# Design review: a two-helix minibinder against a Leptospira DUF1795 protein

The most distinctive feature of this site is a tyrosine on a target helix, with a leucine, two serines and a second tyrosine close by. The target is a DUF1795 domain-containing protein from Leptospira, and the binder is a 67-residue minibinder. Every structure and outcome described here was computed by a prediction model, not measured, so whether any of these designs really binds is unknown.

Target sequence: MIRKILITYVIFNILCIFDLYSQENTELPAPPDGYQWLSLKEIKGFILKPKNYFFKTEVKDQTTAYFVTKEDIGKIGKFKTGLSVNVVRGLKNKKAIDLVASYYESYKLKQNLLSSDRITMDVFDGIRIRFVDTNEAENEKVRQEILFLANTKTNTFYIISFEYPEKDASASAKVGPTILNNLSLETEI

Starting binder sequence: MSESEEDEELRRIIADVLYLRNGRRPRPYSDKQKVEYLRMMLAAFGIDASGMTDEDLLRLWNEFTSR

The predicted pose of the binder on its target:
């Protein structure tokens, strides 16, 4: 019993030292098996990625998008399974929290809505929405989870979505929660 | 005039989000879904689209996602 606790403590400290050497943020825990930490450099954040998934950053005007996807969108241009983090900075004429409220009002009228939940964490305030869309061309159901978050300190707005075909749920359903529950966003961004 | 400038900025942000987030889907949304999502986004950003037809919105979607 005590020997197992000491070994776990030593392993954890070794991993923290290696993280310090290889990363800007020294507070990250060891990643779950099969995952690795990635830096969201433009927003000073961190995200988990399955080792066999692909990562891409795209920037357009006021919006930075990060993709963690089963498909390589750099080669294919599209993905079926994956997560995006869309960050809108520099809102001049709209409060991010008002966008959150407006999105909630729009989505609660959606017929295929499964659930909605409030999220409040530090300076972040938002909603989590789950629903199922149908790709009518393929008659294929796509499970979606979207977080609309406001940083109430900086007025930064986030749209974070995870999606996968429902037929792939056994392989894909746990990936979204693993990434989303460990997403690290900087409060000053 | 500030409302016109605000509307233009908000439309640009919507276009960026649609291009970056929704343009990467493996298969296109149906026309019905595009209209639904775009009306939801425009409403969320406070842009009045009540005078736009579904055909108007489909044209706008194509403009936003074809960049």
């Amino acid at each position: 019993m005590i020997r197992k606790i000491l070994i776990t403590y030593v392993i954890f400290n070794i991993l923290c030292i290696f993280d310090l050497y290889s990363q800007e943020n020294t507070e990250l825990p060891a990643p779950p098996d099969g995952y690795q930490w990635l830096s969201l450099k433009e927003i000073k954040g961190f995200i988990l990625k399955p080792k066999n998934y692909f990562f891409k950053t795209e920037v357009k005007d006021q919006t930075t998008a990060y993709f963690v996807t089963k498909e390589d969108i750099g080669k294919i241009g599209k993905f079926k399974t994956g997560l995006s983090v869309n960050v809108v900075r520099g809102l001049k004429n709209k409060k991010a929290i008002d966008l959150v409220a407006s999105y909630y009002e729009s989505y609660k009228l959606k017929q295929n809505l499964l659930s909605s939940d409030r999220i409040t964490m530090d300076v972040f305030d938002g909603i989590r929405i789950r629903f199922v869309d149908t790709n009518e061309a393929e008659n294929e159901k796509v499970r979606q989870e979207i977080l609309f978050l406001a940083n109430t300190k900086t007025n930064t707005f986030y749209i974070i979505s995870f999606e996968y075909p429902e037929k792939d749920a056994s392989a894909s359903a746990k990936v979204g929660p693993t990434i989303l529950n460990n997403l690290s966003l900087e409060t000053e961004i | 005039m500030s409302e016109s400038e605000e509307d233009e900025e908000l439309r640009r942000i919507i276009a960026d989000v649609l291009y970056l987030r929704n343009g990467r889907r493996p298969r296109p949304y149906s026309d019905k879904q595009k209209v639904e999502y775009l009306r939801m986004m425009l409403a969320a950003f406070g842009i009045d689209a009540s005078g736009m037809t579904d055909e108007d919105l489909l044209r706008l979607w194509n403009e936003f996602t074809s960049r």

The tyrosine is the target's Y103, flanked by L99, S102, S106 and Y107. Elsewhere the site offers strand residues such as T63, A65 and I159, a lysine-bearing loop from G90 to K94, and acidic residues including E58, D61, D133 and E163. In the starting model, binder helix 1 ran along the strands and that loop, while binder helix 2 placed M41, A44 and F45 against Y103. Each mutant below was compared with the best design so far, the template.

1. The first mutant carried the substitutions R24P and M41S. Its predicted affinity rose, and it became the template. R24, in the loop after helix 1, had formed a salt bridge with the target's E58 and packed on F67 and F79; P24 only grazed G77. On helix 2, M41 had packed on the target's Y103, and S41 hydrogen-bonded to it instead. That polar contact may have helped, but the losses at position 24 leave the gain only partly explained.

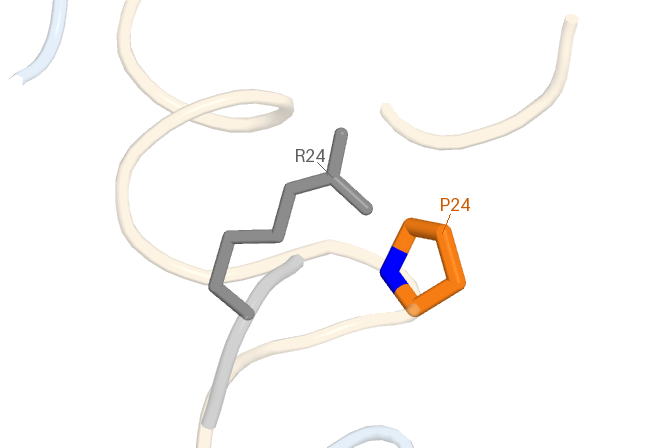
Close-up of R24P, with the old side chain in gray and the new one in orange; target residues would be blue, but none lies close enough to be drawn. Each close-up shows one of several predicted models, with close polar atoms joined by dashes; the text counts only contacts that most of the models share.

2. L20E, Q33N and F45L came next, and this mutant was expected to be a much weaker binder. The template stayed. L20 on helix 1 had packed on the target's K60, T63 and A65. At the start of helix 2, Q33 had hydrogen-bonded to D133 and to the backbone of T134, while F45 had packed on L99 and Y103. The model gave no dependable pose for the mutant, so its new contacts cannot be read. A charged side chain probably suited the surroundings of T63 and A65 poorly, though the three changes cannot be separated.

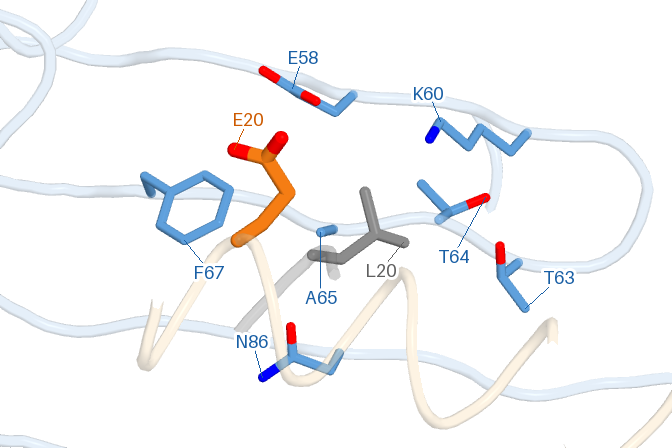
Close-up of L20E, with target residues including E58, K60, T63 and A65.

3. The next mutant combined L20T, R25T and E36R, and by the model it was far less likely to bind. The template was kept. Besides the L20 packing, the template had a salt bridge from R25, in the loop, to the target's E58, and another from E36, on helix 2, to K110. Again no trustworthy pose emerged. Placing R36 near K110 would be expected to set like charges against each other, but the fall belongs to the group.

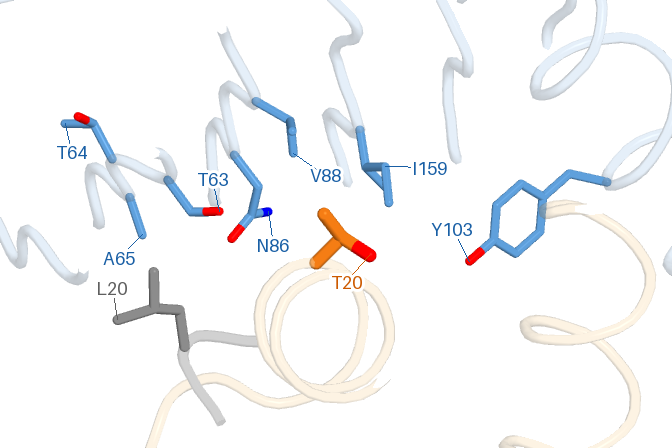
Close-up of L20T, with the variant laid onto the earlier design's pose and target residues including T63, A65, V88 and I159.

4. With E9D, R21F and F45Y, predicted affinity fell, and the template did not change. E9 on helix 1 had lightly touched the target's K92 and N93; D9 held no lasting contact, perhaps because its side chain is shorter. F21 left N86 and I159 for Y103 and Y107. Y45 still packed on L99 but lost both its packing on Y103 and its backbone hydrogen bond to K94. Nearby, binder E6 also lost N93.

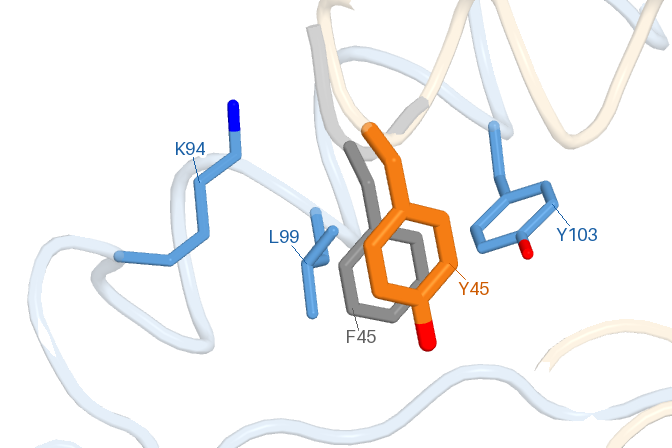
Close-up of F45Y, with target residues K94, L99 and Y103.

5. D16A and M40D were paired in a mutant predicted to bind much more weakly, so the template stood. D16, on helix 1, had packed on the target's K60 and D61, with its own charge uncomfortably near that of D61. M40, on helix 2, had packed on S106 and Y107. No reliable pose was available for the mutant. An aspartate was probably a poor replacement for a greasy methionine beside Y107, although D16A may have contributed.

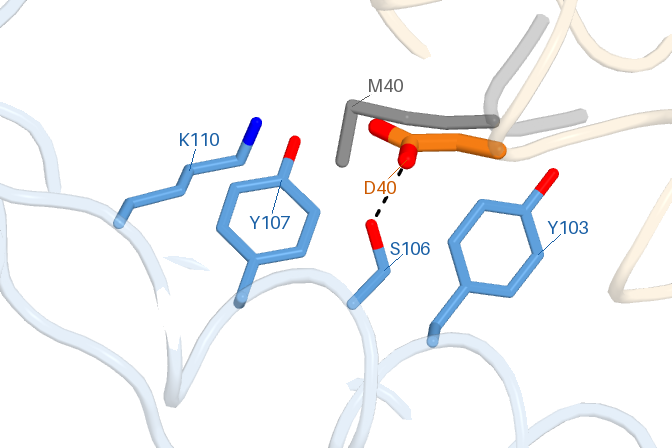
Close-up of M40D, with target residues Y103, S106, Y107 and K110.

6. V17I, P28L and M40I together gave a mutant that was less likely to bind, by the model, and it was set aside. I40 kept S106 and Y107 on the target and added Y103, so the result was not a simple loss of contact there. I17, on helix 1, touched only I159, where V17 had also brushed T63 and V88. L28, in the loop, lost the light contacts P28 had made with N135 and A137. Binder E36 now sat near the target's D133, a like-charge pairing that may have counted against the mutant.

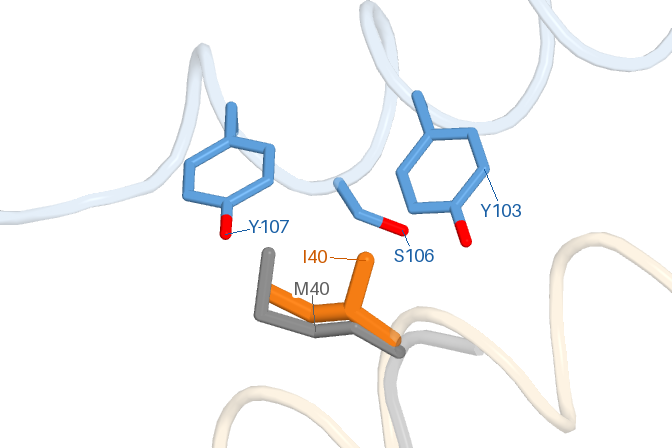
Close-up of M40I, with target residues Y103, S106 and Y107.

7. R21F, S30R and R67Y made up the next mutant. Its predicted affinity fell sharply, leaving the template in place. R21 had packed on the target's N86 and I159, and S30, in the loop, on E136; R67, near the binder's end, had no lasting contact. The mutant's pose was too uncertain to interpret. An arginine near E136 should have been agreeable by charge alone, so the template's contacts do not explain the size of the drop.

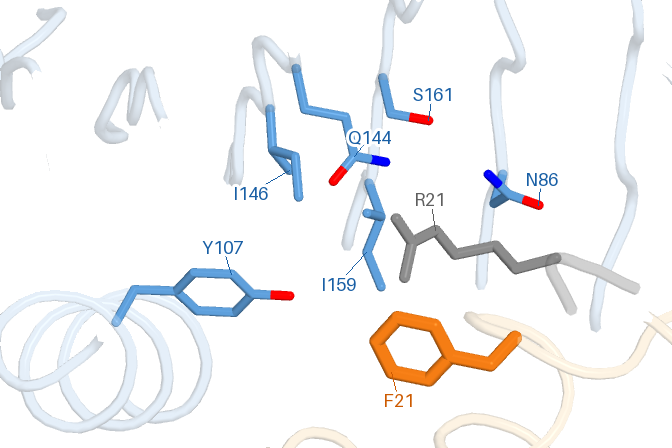
Close-up of R21F, with the variant laid onto the earlier design's pose and target residues including N86, Y107, I159 and S161.

8. A mutant with E6P, E36D and S41T was expected to be a weaker binder, and the template remained. P6, on helix 1, still packed on the target's N93. D36 lost the salt bridge to K110, possibly because aspartate is shorter than glutamate. T41 merely brushed Y103, where S41 had hydrogen-bonded, and binder Y37 lost its hydrogen bond to D133.

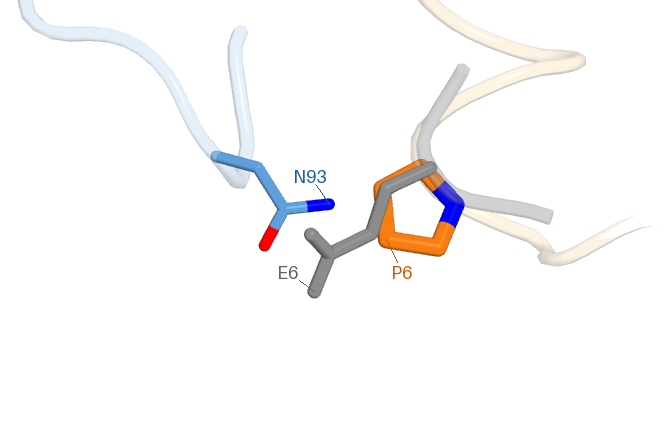
Close-up of E6P, with target residue N93.

9. S30Y, M40T, A44M and G46Q were introduced together. The mutant was predicted to bind more weakly, and none of the four was kept. In the template, M40 packed on the target's S106 and Y107, A44 on S102 and Y103, and S30 on E136, while G46, in the loop after helix 2, only skimmed K94. The mutant's own contacts could not be placed with confidence. The much larger M44 may have crowded the space beside Y103, but four simultaneous changes leave that unproven.

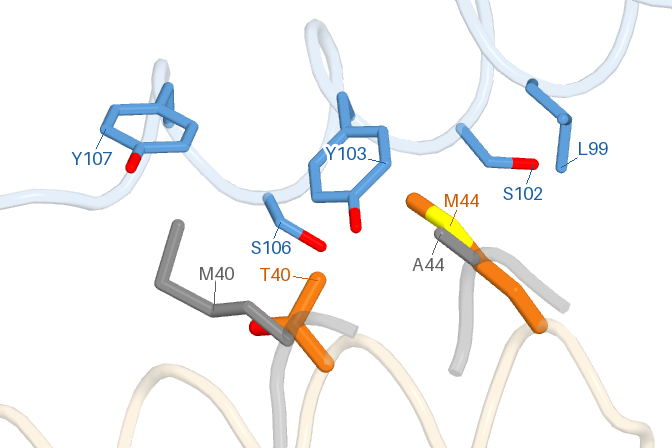
Close-up of A44M and M40T, with the variant laid onto the earlier design's pose and target residues L99, S102, Y103, S106 and Y107.

10. The next mutant took E6D, S41E, A44M and F45M, and the model expected far weaker binding. The template was retained. Three of these positions faced the target's Y103: S41 by a hydrogen bond, A44 and F45 by packing. E6 packed on N93. With no settled pose, the new contacts are unknown. Losing the aromatic ring of F45 may have hurt, but the other changes beside Y103 could have done so too.

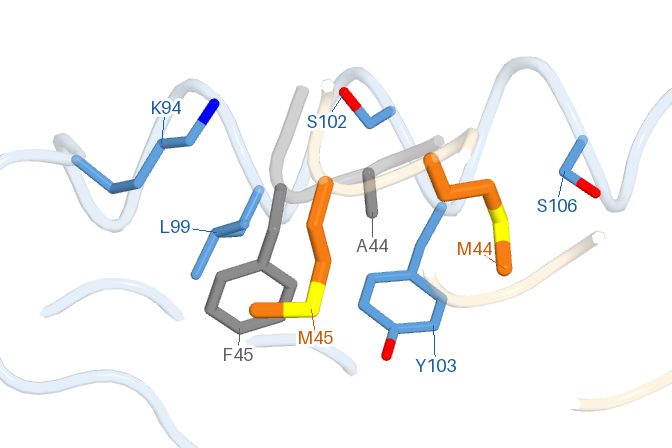
Close-up of A44M and F45M, with target residues K94, L99, S102, Y103 and S106.

11. E6N, R21L, R25D and E36R produced a mutant with lower predicted affinity, so the template held. The binder took up a different pose. R36 did well by contact alone, forming salt bridges with the target's D133 and E163 and a hydrogen bond to Q144. Elsewhere, N6 and D25 made no lasting contact, and L21 only grazed I159. Reversing the charge at position 25 removed the salt bridge to E58, which may have outweighed the gains at 36.

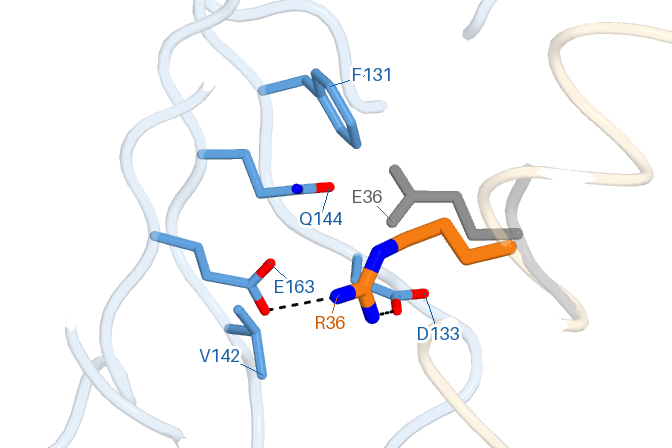
Close-up of E36R, with the old binder laid onto the new pose and target residues F131, D133, V142, Q144 and E163.

12. L10N, R27H and Y37F were combined, and predicted affinity rose strongly. All three were carried into a new template. On helix 1, N10 hydrogen-bonded to the target's N93, where L10 had packed on K94. H27, in the loop, gave up salt bridges with D133 and E163 for light contact with N135 and E163. On helix 2, F37 exchanged hydrogen bonds to K110 and D133 for packing on Y103. That aromatic contact may have helped, though the group's gain cannot be assigned to one substitution.

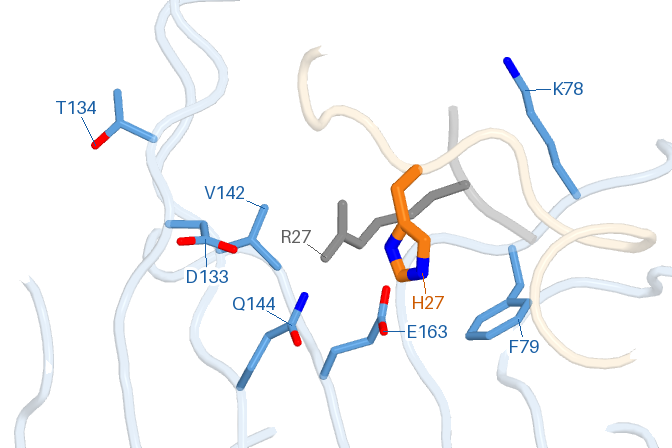
Close-up of R27H, with target residues including F79, D133, Q144 and E163.

13. A mutant bearing R25E, P28N, S41M and F45E was predicted to bind far more weakly than the new template, which therefore stayed. The pose shifted. E45 formed a salt bridge with the target's K94 and a hydrogen bond to Y103 but lost L99, while M41 packed on Y103 and Y107. N28 packed on the target's E138. Those gains did not rescue the mutant. R25 had paired with E163, and putting a negative charge there instead was probably unfavorable.

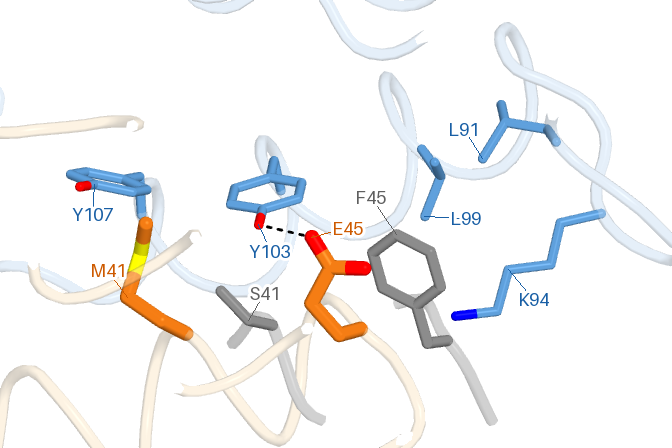
Close-up of F45E and S41M, with target residues L91, K94, L99, Y103 and Y107.

14. V17I, Q33K and M40I formed a mutant that was less likely to bind, by the model, and the template was unchanged. I17 packed more firmly on the target's V88 and I159, and I40 touched the same three residues as M40: Y103, S106 and Y107. The visible loss was at position 33, where K33 only brushed D133 and Q144 and no longer hydrogen-bonded to the backbone of T134. That loss may have mattered, but it does not clear the other two substitutions.

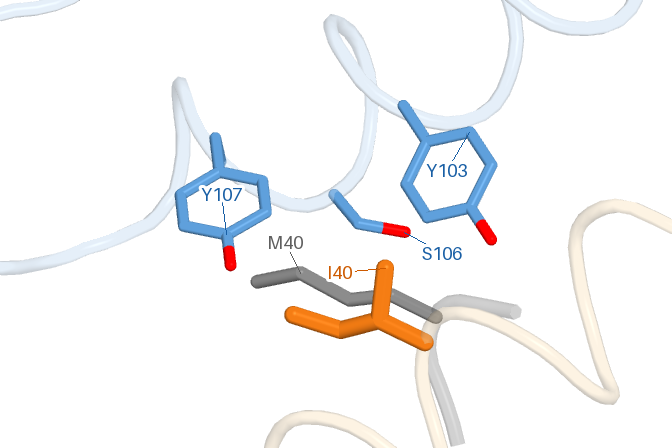
Close-up of M40I, with target residues Y103, S106 and Y107.

15. E9F, D16N and V17I were made together on helix 1. The mutant was expected to be a stronger binder, and all three entered the template. F9 kept the packing on the target's K92. N16 stayed against K60 and D61 and added a hydrogen bond to D61; removing the like charge there plausibly helped. I17 packed on V88 and I159. Contacts from binder R12 and I13 to Q62 were lost.

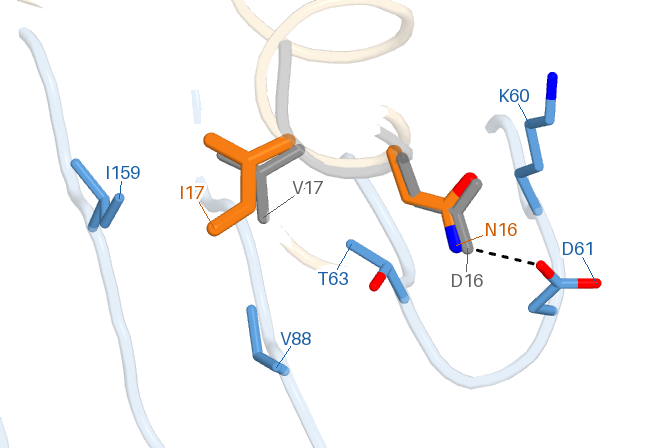
Close-up of D16N and V17I, with target residues K60, D61, T63, V88 and I159.

16. The following mutant held R11A, R21Y, Y29Q and S30D. Predicted affinity rose again, and the four substitutions were carried forward. Position 11 had no lasting contact before or after. Y21 packed on the target's N86, I159 and S161, giving up R21's hydrogen bond to S161; its aromatic ring may have suited I159. In the loop, Q29 packed on N135. D30 packed on E136 despite the like charge, so its part in the gain is unclear.

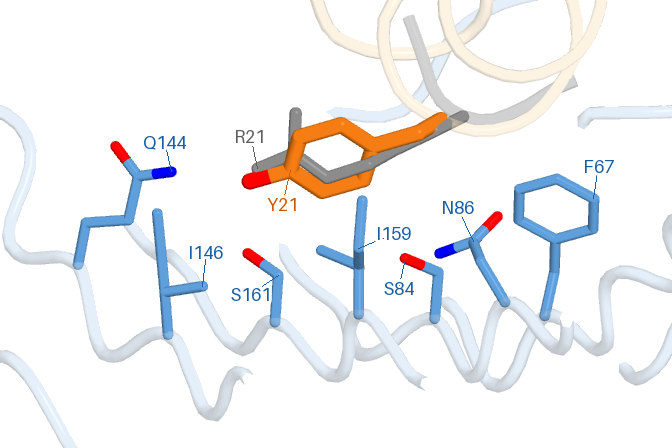
Close-up of R21Y, with target residues including N86, Q144, I159 and S161.

17. Q33E and S41E were tried as a pair, and predicted affinity dropped steeply. The template stayed as it was. E33 lost the light contacts Q33 had made with the target's D133 and T134, and E41 only skimmed Y103, where S41 had packed and hydrogen-bonded. The pose shifted, and Y21 lost I159 and S161. Adding negative charge near D133 was probably unhelpful, but the pair was never split.

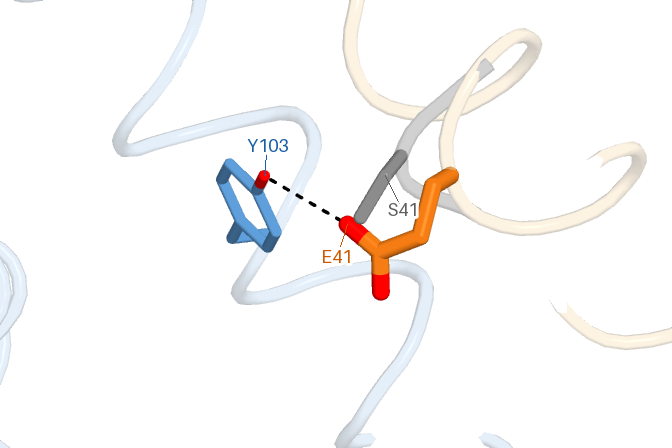
Close-up of S41E, with target residue Y103.

18. R12G, I13M and A44L gave a mutant predicted to bind much more weakly, and the template was kept. L44 packed on the target's L99, S102 and Y103, more than A44 had reached, and M13 packed on G90 and L91. G12 lost R12's faint touch on D61. Meanwhile, I17 lost I159 and S41 lost its packing on Y103. The larger L44 may have disturbed its neighbors, but added contact plainly did not bring a better prediction.

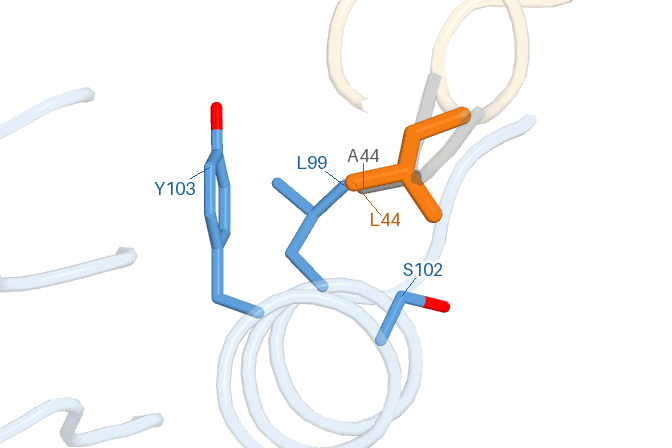
Close-up of A44L, with target residues L99, S102 and Y103.

The best design overall was the mutant from paragraph 16, with a large predicted gain in affinity over the starting binder.

Final binder sequence: MSESEEDEFNARIIANILYLYNGPRPHPQDDKQKVEFLRMSLAAFGIDASGMTDEDLLRLWNEFTSR

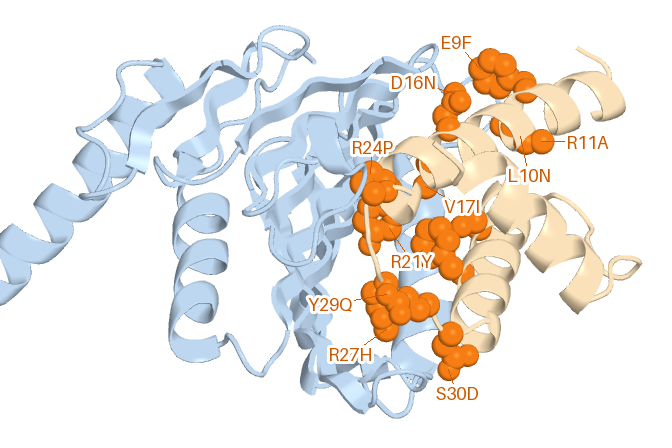
The whole final complex, with the target in pale blue, the binder in pale orange, and the side chains that differ from the start shown as orange spheres.

What this target wants, as far as the predictions go, is a well-fitted helix 2 against Y103. They favor phenylalanine at 45, where leucine, tyrosine, methionine and glutamate all appeared in weaker mutants. They favor small alanine at 44, since methionine and leucine fared badly, in leucine's case even as contacts grew. Serine at 41 looks better than threonine, glutamate or a return to methionine, and methionine at 40 better than aspartate, threonine or isoleucine. Phenylalanine at 37 came in with a large gain. All these substitutions arrived in company, so each is a lean, not a proof.

On helix 1, the predictions favor leucine at 20, against K60, T63 and A65, over glutamate or threonine. Isoleucine at 17 is acceptable, having appeared in both weaker and stronger mutants. Asparagine at 16 suits D61 better on charge grounds than aspartate, and tyrosine at 21 belonged to a stronger mutant where phenylalanine and leucine had not. Glutamate at 6, near N93, outlasted proline, aspartate and asparagine.

In the loop, arginine at 25 is the side chain to keep: it pairs with E163, and threonine, aspartate and glutamate all came with losses. At the start of helix 2, glutamine at 33 is favored over asparagine, lysine and glutamate, even though its contacts in the final model are faint. Proline at 24 and histidine at 27 came in with gains, so salt bridges lost there need not be restored by reflex. What to avoid, on this evidence, is negative charge at 25, 33 or 41, bulk at 44, and the assumption that more contacts mean a higher predicted affinity.